A nanobody against queuine tRNA-ribosyltransferase

The surface this nanobody covers on bacterial queuine tRNA-ribosyltransferase is mostly helical, with a loop alongside, and mixes charged side chains with hydrophobic ones.

Target sequence, possibly one domain of the enzyme: MGTPDDILKSVARGIDMFDCVLPTRAGRHGLAFTRFGRINLRNARYAEDSRPLDPQSPCPAARDYSRAYLHHLVKSNEALGGMLLTWNNLSYYQQRMQDIRTSIKAGCYADFCAEANALWEQSNKALAH

Starting binder: EVQLVESGGGLVQPGGSLRLSCTTSTSISRFENMGWYRQAPGKQRELVASINKKGRTYYADSMKGRFTISRDNARNTVFLEMNNLTTEDTAVYYCNALEFSGGRIAGNYWGQGTQVTVSS

In silico complex, binder last:
């Protein structure tokens, strides 16, 4: 029973090392983490983008606010901008960890990772600048 | 709306065999992964076997070689063939289905379970 438990322990240890610093620092700098990749809300391409960060997220910061609104909050140095992005980023880490634990218990972690990585790679290509 | 119905449990003698079935109320192709878990009294539910859409299987080490998971897409059914049963295999067996969406698990569905009892 070593392999699934070892993977879970390794991922949990890594998340514990970065769970408060990386997502909060990224949020204050205008960076959102999503299951599709990173979104730099300071980029002018989002100035009129009415899409949310992720319409299927359980997190209101990701679901109920447009990228354009978040862009303007971040560009204006409004405290709410950093707070919403930090909330999104912490929720993303929490969701990712829960999905990892579930996929390991179900014996389908590799399939889960393949789907997640394909979406992440597609998003990174779209963010190439 | 998703329903998973297990069947095929019952009483069997040590060394015996059983075949469990799990039938879904919707197309089985909807689920990226299906599996069997079991729970004995006073113990945590544990994975027995799983199978993905492509037919790739995974087995817990203690079941390897004795149990076989398979799927029949036309019948929307997943099977667990259990051979060389011992009293330690006595448990409630649960069917599980996982639905992926957008790089996340969007649905995690369970059946009500079927009792397997191995006793002389």
């Amino acid at each position: 029973m070593g392999t699934p438990d070892d993977i879970l322990k390794s991922v949990a240890r890594g998340i514990d090392m970065f769970d408060c610093v990386l997502p909060t620092r990224a949020g204050r700098h205008g960076l959102a983490f999503t299951r599709f990749g990173r979104i730099n809300l300071r980029n002018a391409r989002y100035a009129e983008d009415s899409r949310p960060l992720d319409p299927q997220s359980p997190c209101p910061a990701a679901r109920d606010y447009s990228r354009a609104y978040l862009h303007h909050l971040v560009k204006s140095n409004e405290a709410l901008g950093g707070m919403l992005l930090t909330w999104n980023n912490l929720s993303y880490y929490q969701q990712r960890m829960q999905d990892i634990r579930t996929s390991i218990k179900a014996g389908c972690y590799a399939d889960f990772c393949a789907e997640a990585n394909a979406l992440w790679e597609q998003s990174n290509k779209a963010l190439a600048h | 709306e998703v329903q998973l119905v297990e069947s095929g449990g019952g009483l069997v003698q040590p060394g015996g065999s059983l075949r469990l079935s799990c039938t879904t109320s919707t197309s089985i192709s909807r689920f990226e992964n299906m599996g069997w878990y079991r729970q004995a009294p006073g113990k945590q539910r544990e994975l027995v076997a799983s199978i993905n859409k492509k037919g790739r299987t995974y087995y817990a080490d203690s079941m390897k070689g004795r149990f076989t998971i398979s799927r029949d897409n036309a019948r929307n059914t997943v099977f667990l063939e259990m051979n060389n049963l011992t009293t330690e295999d006595t448990a409630v067996y649960y069917c599980n289905a996982l639905e992926f969406s957008g790089g996340r698990i969007a649905g995690n569905y369970w059946g009500q379970g079927t009792q397997v009892t191995v006793s002389s």

Residues are numbered sequentially along each chain, without an antibody numbering scheme. Every structure and binding outcome here is computed, and nothing is measured. Each variant is made from the best design so far, the parent, and its mutations are dropped unless it does better.

1. Q: Would S50→V/F100→R bind the target less well than the parent? A: Yes, less well, by prediction. In the parent, S50 in CDR2 hydrogen-bonds to the backbone of target A106, and F100 in CDR3 lies against target D111, F112 and E115. The variant cannot be placed reliably, and neither mutation can be blamed alone.

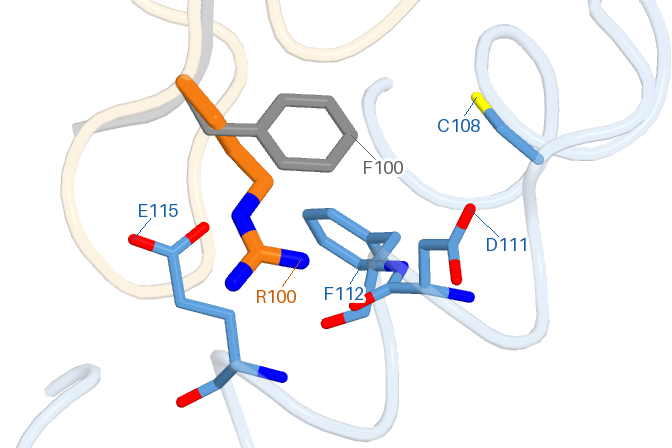
F100→R on the parent's pose, with the old side chain gray, the new one orange, and target C108, D111, F112 and E115 blue. In every panel, a dashed line is a polar contact in that particular model; some don't hold up in repeat predictions, and the text doesn't count them.

2. Q: What does S50→G/I105→L do to binding strength? A: Predicted strength decreases. The parent's I105, in CDR3, nestles against target D99, T102 and F112, its backbone hydrogen-bonding to D99. Leucine branches differently and glycine lacks serine's hydroxyl, so either could matter, but the variant's pose is uncertain.

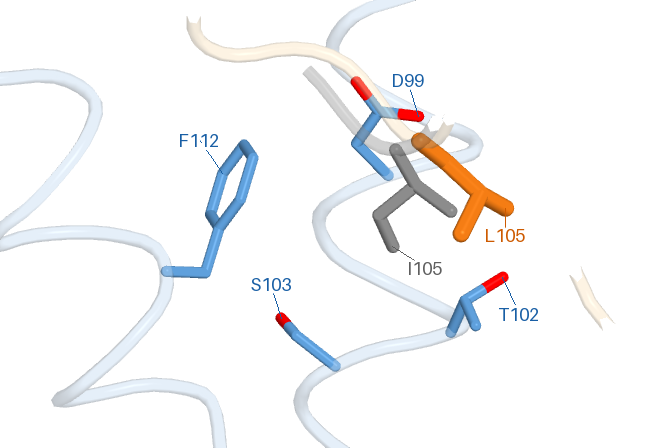
I105→L beside target D99, T102, S103 and F112.

3. Q: Would S50→K/F100→L outcompete the parent? A: Plausibly not; they are modelled as evenly matched. K50 touches target G107 in place of the bond to A106, while L100 keeps target D111 and F112. Binder N52 loses target D111, but binder E32 reaches it and G102 bonds to target E115, so the changes may cancel.

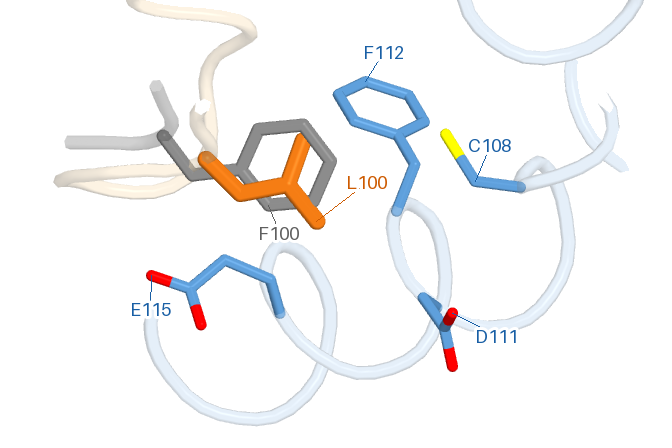
F100→L with target C108, D111, F112 and E115.

4. Q: Does G102→Y/G103→H improve binding, or is it a liability? A: It improves predicted binding. Both CDR3 glycines only graze the target. Now Y102 rests on target R35, while H103 hydrogen-bonds with target R35 and R96 and meets A116, L119 and W120. Covering more surface probably helps, though we cannot divide the credit. Both mutations carry forward.

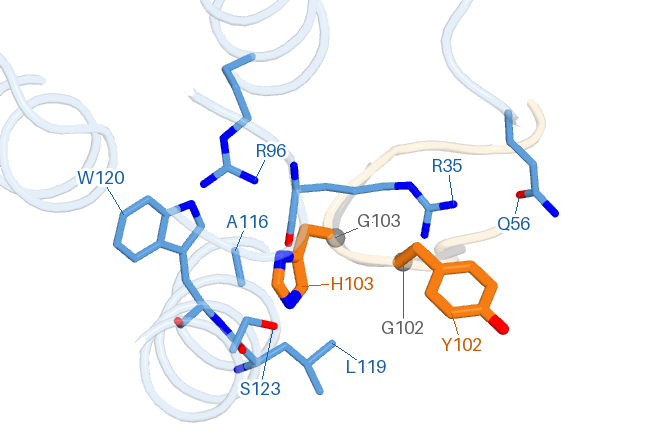
G102→Y/G103→H among target R35, R96, A116, L119 and W120.

5. Q: Is it correct to say that F100→W outperforms the parent? A: No, computed performance is on par. Tryptophan keeps the contacts with target D111, F112 and E115 and adds C108. There seems to be room for a larger ring, but little reward.

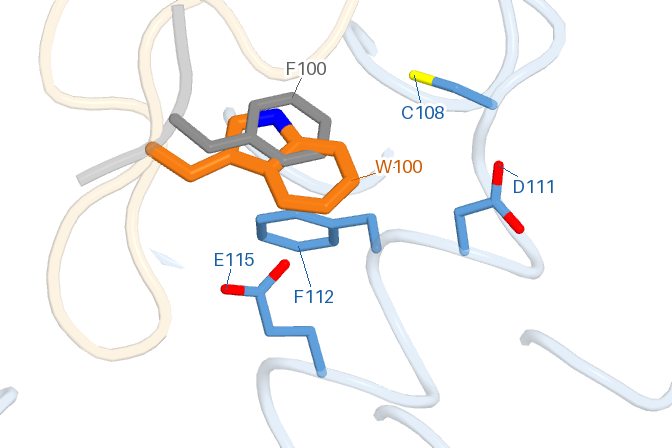
F100→W against target C108, D111, F112 and E115.

6. Q: A quick check on R56→H: gain, loss, or wash? A: A predicted wash. R56 in CDR2 forms a salt bridge with target D111, whereas histidine makes no lasting contact. The bridge seems dispensable, perhaps because water serves those charges about as well.

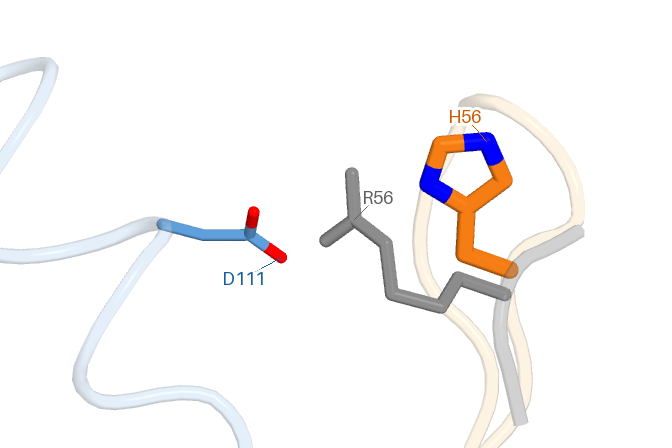
R56→H near target D111.

7. Q: Would Y102→I/I105→Y bind less well than the parent? A: Yes, far less well in the prediction. The ring lying on target R35 is removed, and a bulky one replaces the isoleucine beside target D99, T102 and F112. No dependable pose emerges, and the two effects cannot be separated.

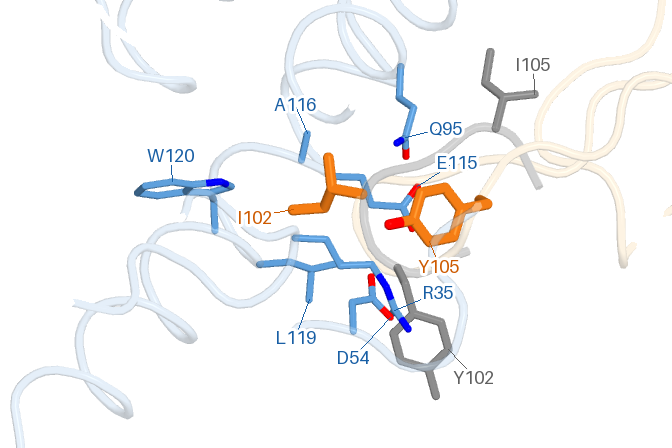
Y102→I/I105→Y on the parent's pose, with target R35, Q95, E115 and L119.

8. Q: How does R104→L affect binding strength? A: Modelled strength increases. In CDR3, R104 hydrogen-bonds to target Q95 and pairs with D99; leucine instead fits against target R35, Y92, Q95 and R96. Binder S101 also gains a hydrogen bond to target R35. The ring and carbon stems of these polar residues apparently suit a hydrophobic partner. L104 joins the parent.

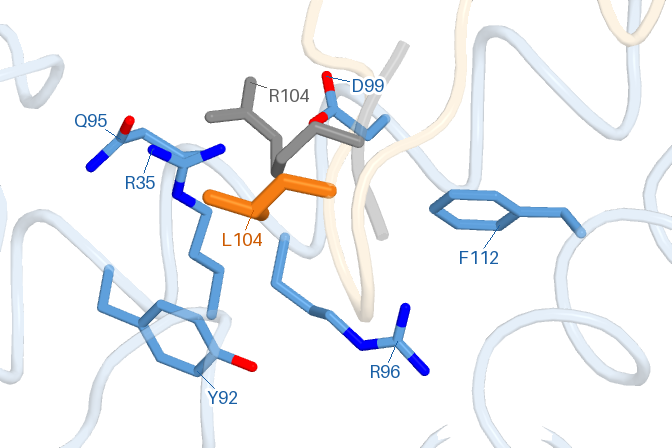
R104→L amid target R35, Y92, Q95, R96 and D99.

9. Q: Would I105→R outcompete the parent? A: No, it is expected to lose badly. Target D99 might seem to invite a positive charge, but isoleucine also sits against target T102 and F112, where a long, charged side chain probably fits poorly. There is no trustworthy pose to confirm this.

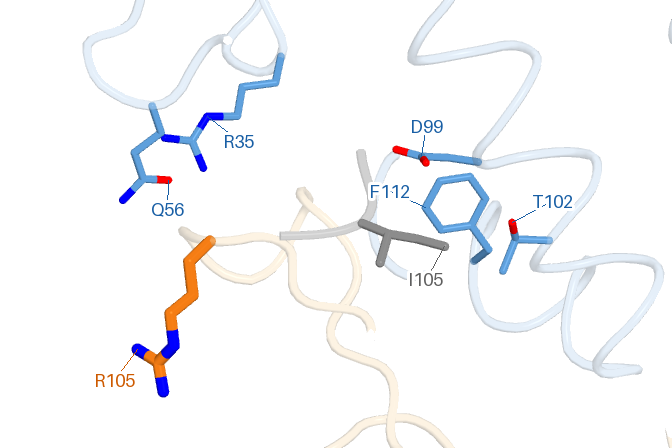
I105→R on the parent's pose, with target D99, T102 and F112.

10. Q: Is Y102→D an improvement or a liability? A: It is a predicted liability. In this parent, the tyrosine spans target R35, F36 and L119. Aspartate holds no steady contact, and the binder sits differently. A small, charged group is probably a poor substitute on that largely nonpolar patch.

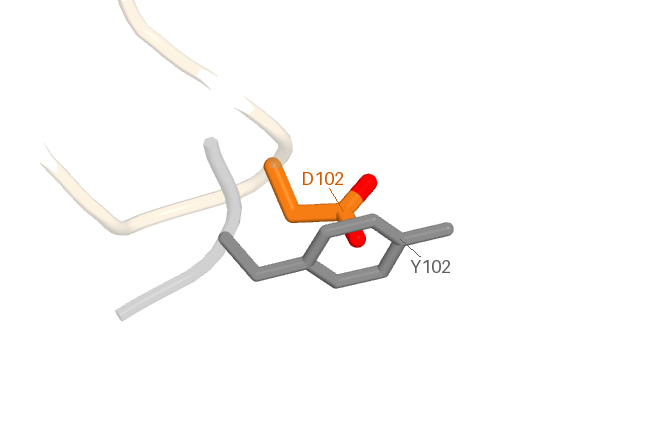
Y102→D, with the parent laid onto the variant's pose.

11. Q: Can we say that I105→K outperforms the parent? A: No, it is predicted to underperform by far. Lysine gives up isoleucine's hold on target D99, T102 and F112. The binder shifts, and its F100 leaves target D111 for D99, T102 and S103. Again, positive charge seems unwelcome here.

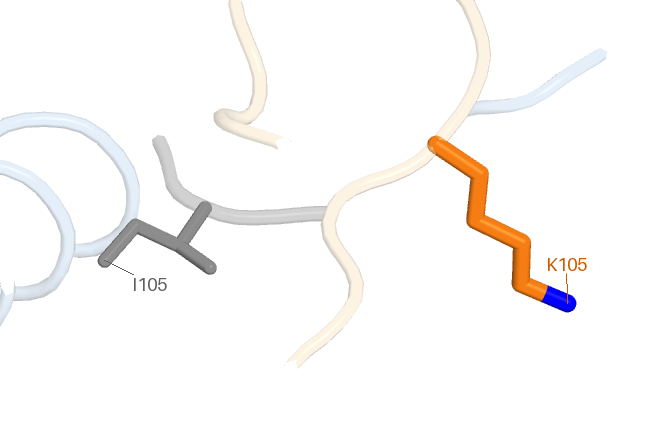
I105→K, with the parent laid onto the variant's pose.

12. Q: Now F100→L/Y102→Q: gain, loss, or wash? A: A large computed loss. Two rings go, one from target C108, D111 and F112, the other from target R35, F36 and L119, and the pose is unresolved. L100 is tolerated in variant 3, which casts suspicion on Q102, but that background differs.

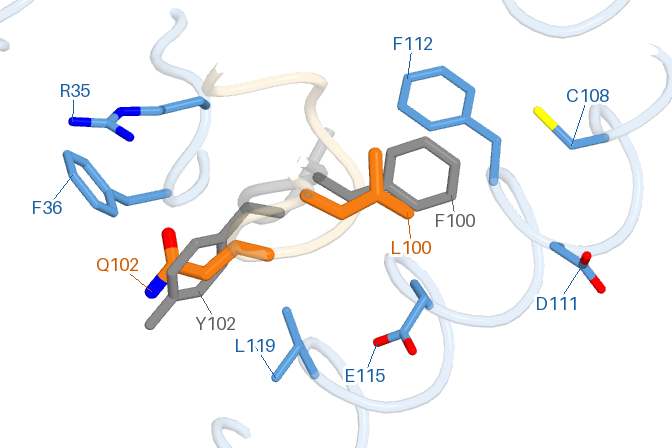
F100→L/Y102→Q on the parent's pose, with target R35, F36, D111, F112 and L119.

13. Q: Would N33→T bind less well than the parent? A: Yes, far less well, as modelled. This CDR1 position touches target C108 with either side chain, so the contacts do not explain the drop.

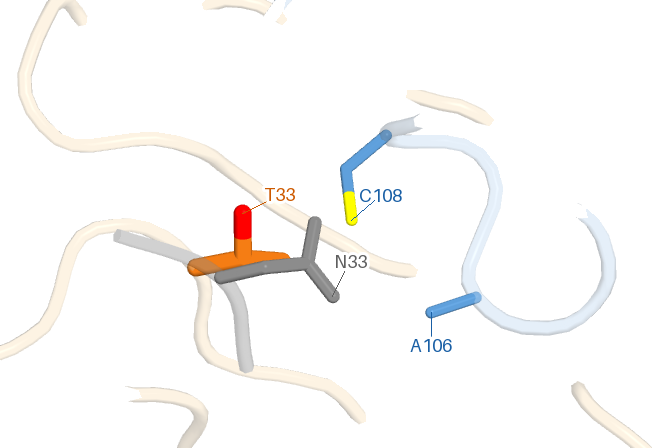
N33→T next to target A106 and C108.

14. Q: What is the impact of Y58→D/I105→L? A: Predicted binding strength falls sharply. The CDR2 ring covering target G107 is removed, and the side chain facing target D99, T102 and F112 is reshaped. The variant finds no reliable placement, and either mutation could contribute.

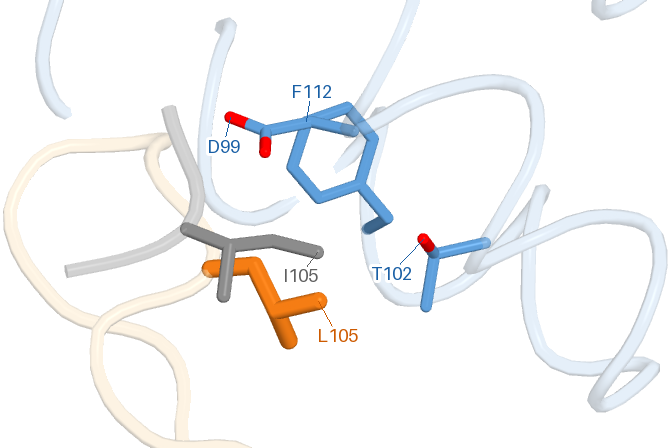
I105→L facing target D99, T102 and F112.

15. Q: Would L104→P/N108→F outcompete the parent? A: No, it is predicted to lose by a wide margin. The parent's L104 contacts target R35, Y92, Q95 and R96, while its N108 merely brushes target T102. Proline may distort CDR3, or phenylalanine may crowd it; the pose is too uncertain to tell.

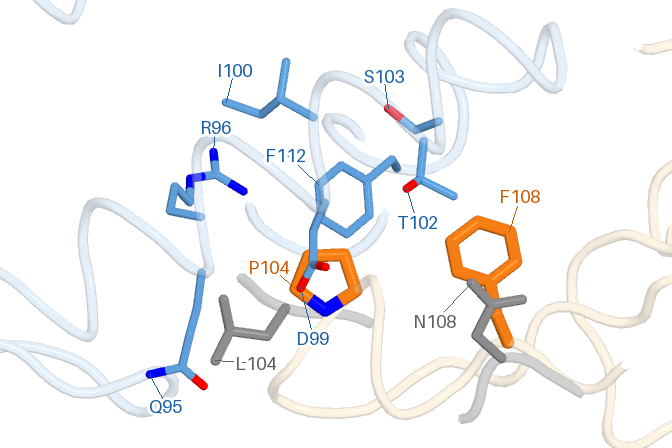
L104→P/N108→F on the parent's pose, with target Q95, R96, D99 and T102.

16. Q: Does H103→G improve binding, or is it a liability? A: It greatly improves predicted binding. Glycine surrenders histidine's packing against target R35, R96 and A116 but keeps the backbone hydrogen bond to R96. Binder Y102 adds target G37 and a backbone bond to Y92, and binder S101 switches its bond to the backbone of target R35. Restoring glycine plausibly lets its neighbours settle better. This becomes the parent.

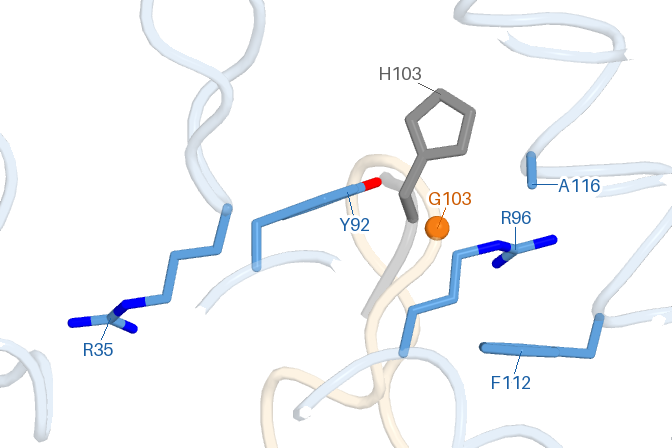
H103→G with target R35, Y92, R96, F112 and A116.

17. Q: Is it correct that Y102→M outperforms the parent? A: No, it underperforms in the prediction. Methionine retains target R35, F36 and L119 and the backbone bond to Y92, but misses G37 and W120. A slender chain seems to cover this patch less fully than a broad ring.

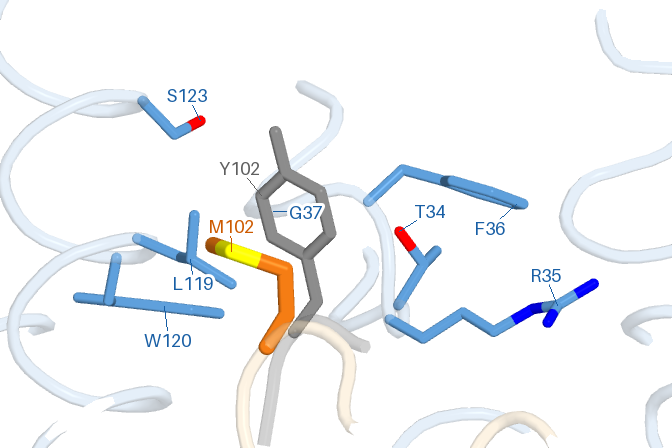
Y102→M among target R35, F36, G37, L119 and W120.

18. Q: And I105→L by itself: gain, loss, or wash? A: A large predicted loss. Leucine keeps target D99 and T102 but loses F112, while binder F100, S101 and Y102 each shed a contact. Since the two side chains are isomers, shape appears to matter beyond hydrophobicity.

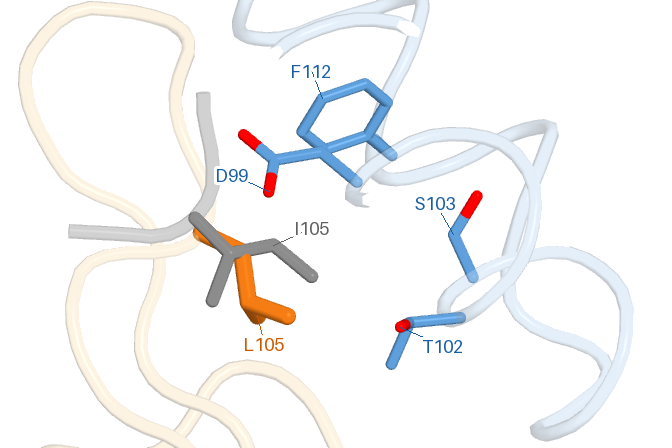
I105→L alongside target D99, T102, S103 and F112.

The best design is variant 16, which differs from the start by G102→Y/R104→L. Its modelled interface is confident, and it is predicted to bind far better than the starting binder.

Final binder: EVQLVESGGGLVQPGGSLRLSCTTSTSISRFENMGWYRQAPGKQRELVASINKKGRTYYADSMKGRFTISRDNARNTVFLEMNNLTTEDTAVYYCNALEFSYGLIAGNYWGQGTQVTVSS

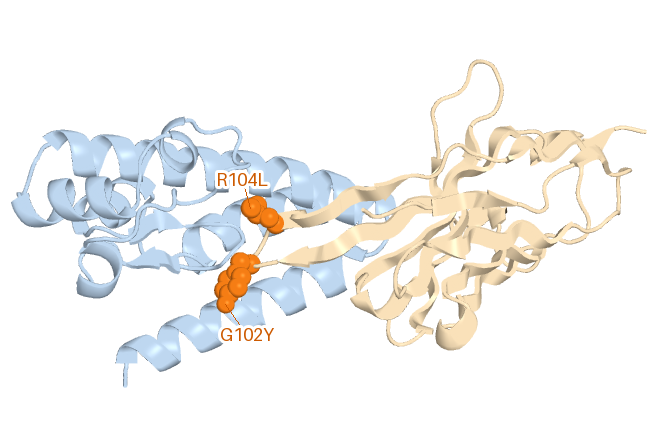
The final complex, with the target pale blue, the binder pale orange, and binder Y102 and L104 as orange spheres.

So what does this target want? The predictions favor a CDR3 that combines hydrophobic packing with backbone hydrogen bonds to target Y92, R96 and D99. On the binder, that means tyrosine at 102, bridging the target's R35–G37 loop and L119/W120; glycine rather than histidine at 103; leucine rather than arginine at 104; and isoleucine at 105, against target T102 and F112. Binder position 100 accepts phenylalanine or tryptophan, and leucine in one pairing.

Outside CDR3, the predictions favor keeping binder N33 against target C108. Binder S50, N52 and Y58 meet target A106, D111 and G107 respectively, though none is tested alone, and the R56 salt bridge looks optional. They disfavor threonine at 33, giving up the ring at 102, and every variant tried that replaces I105, even with leucine.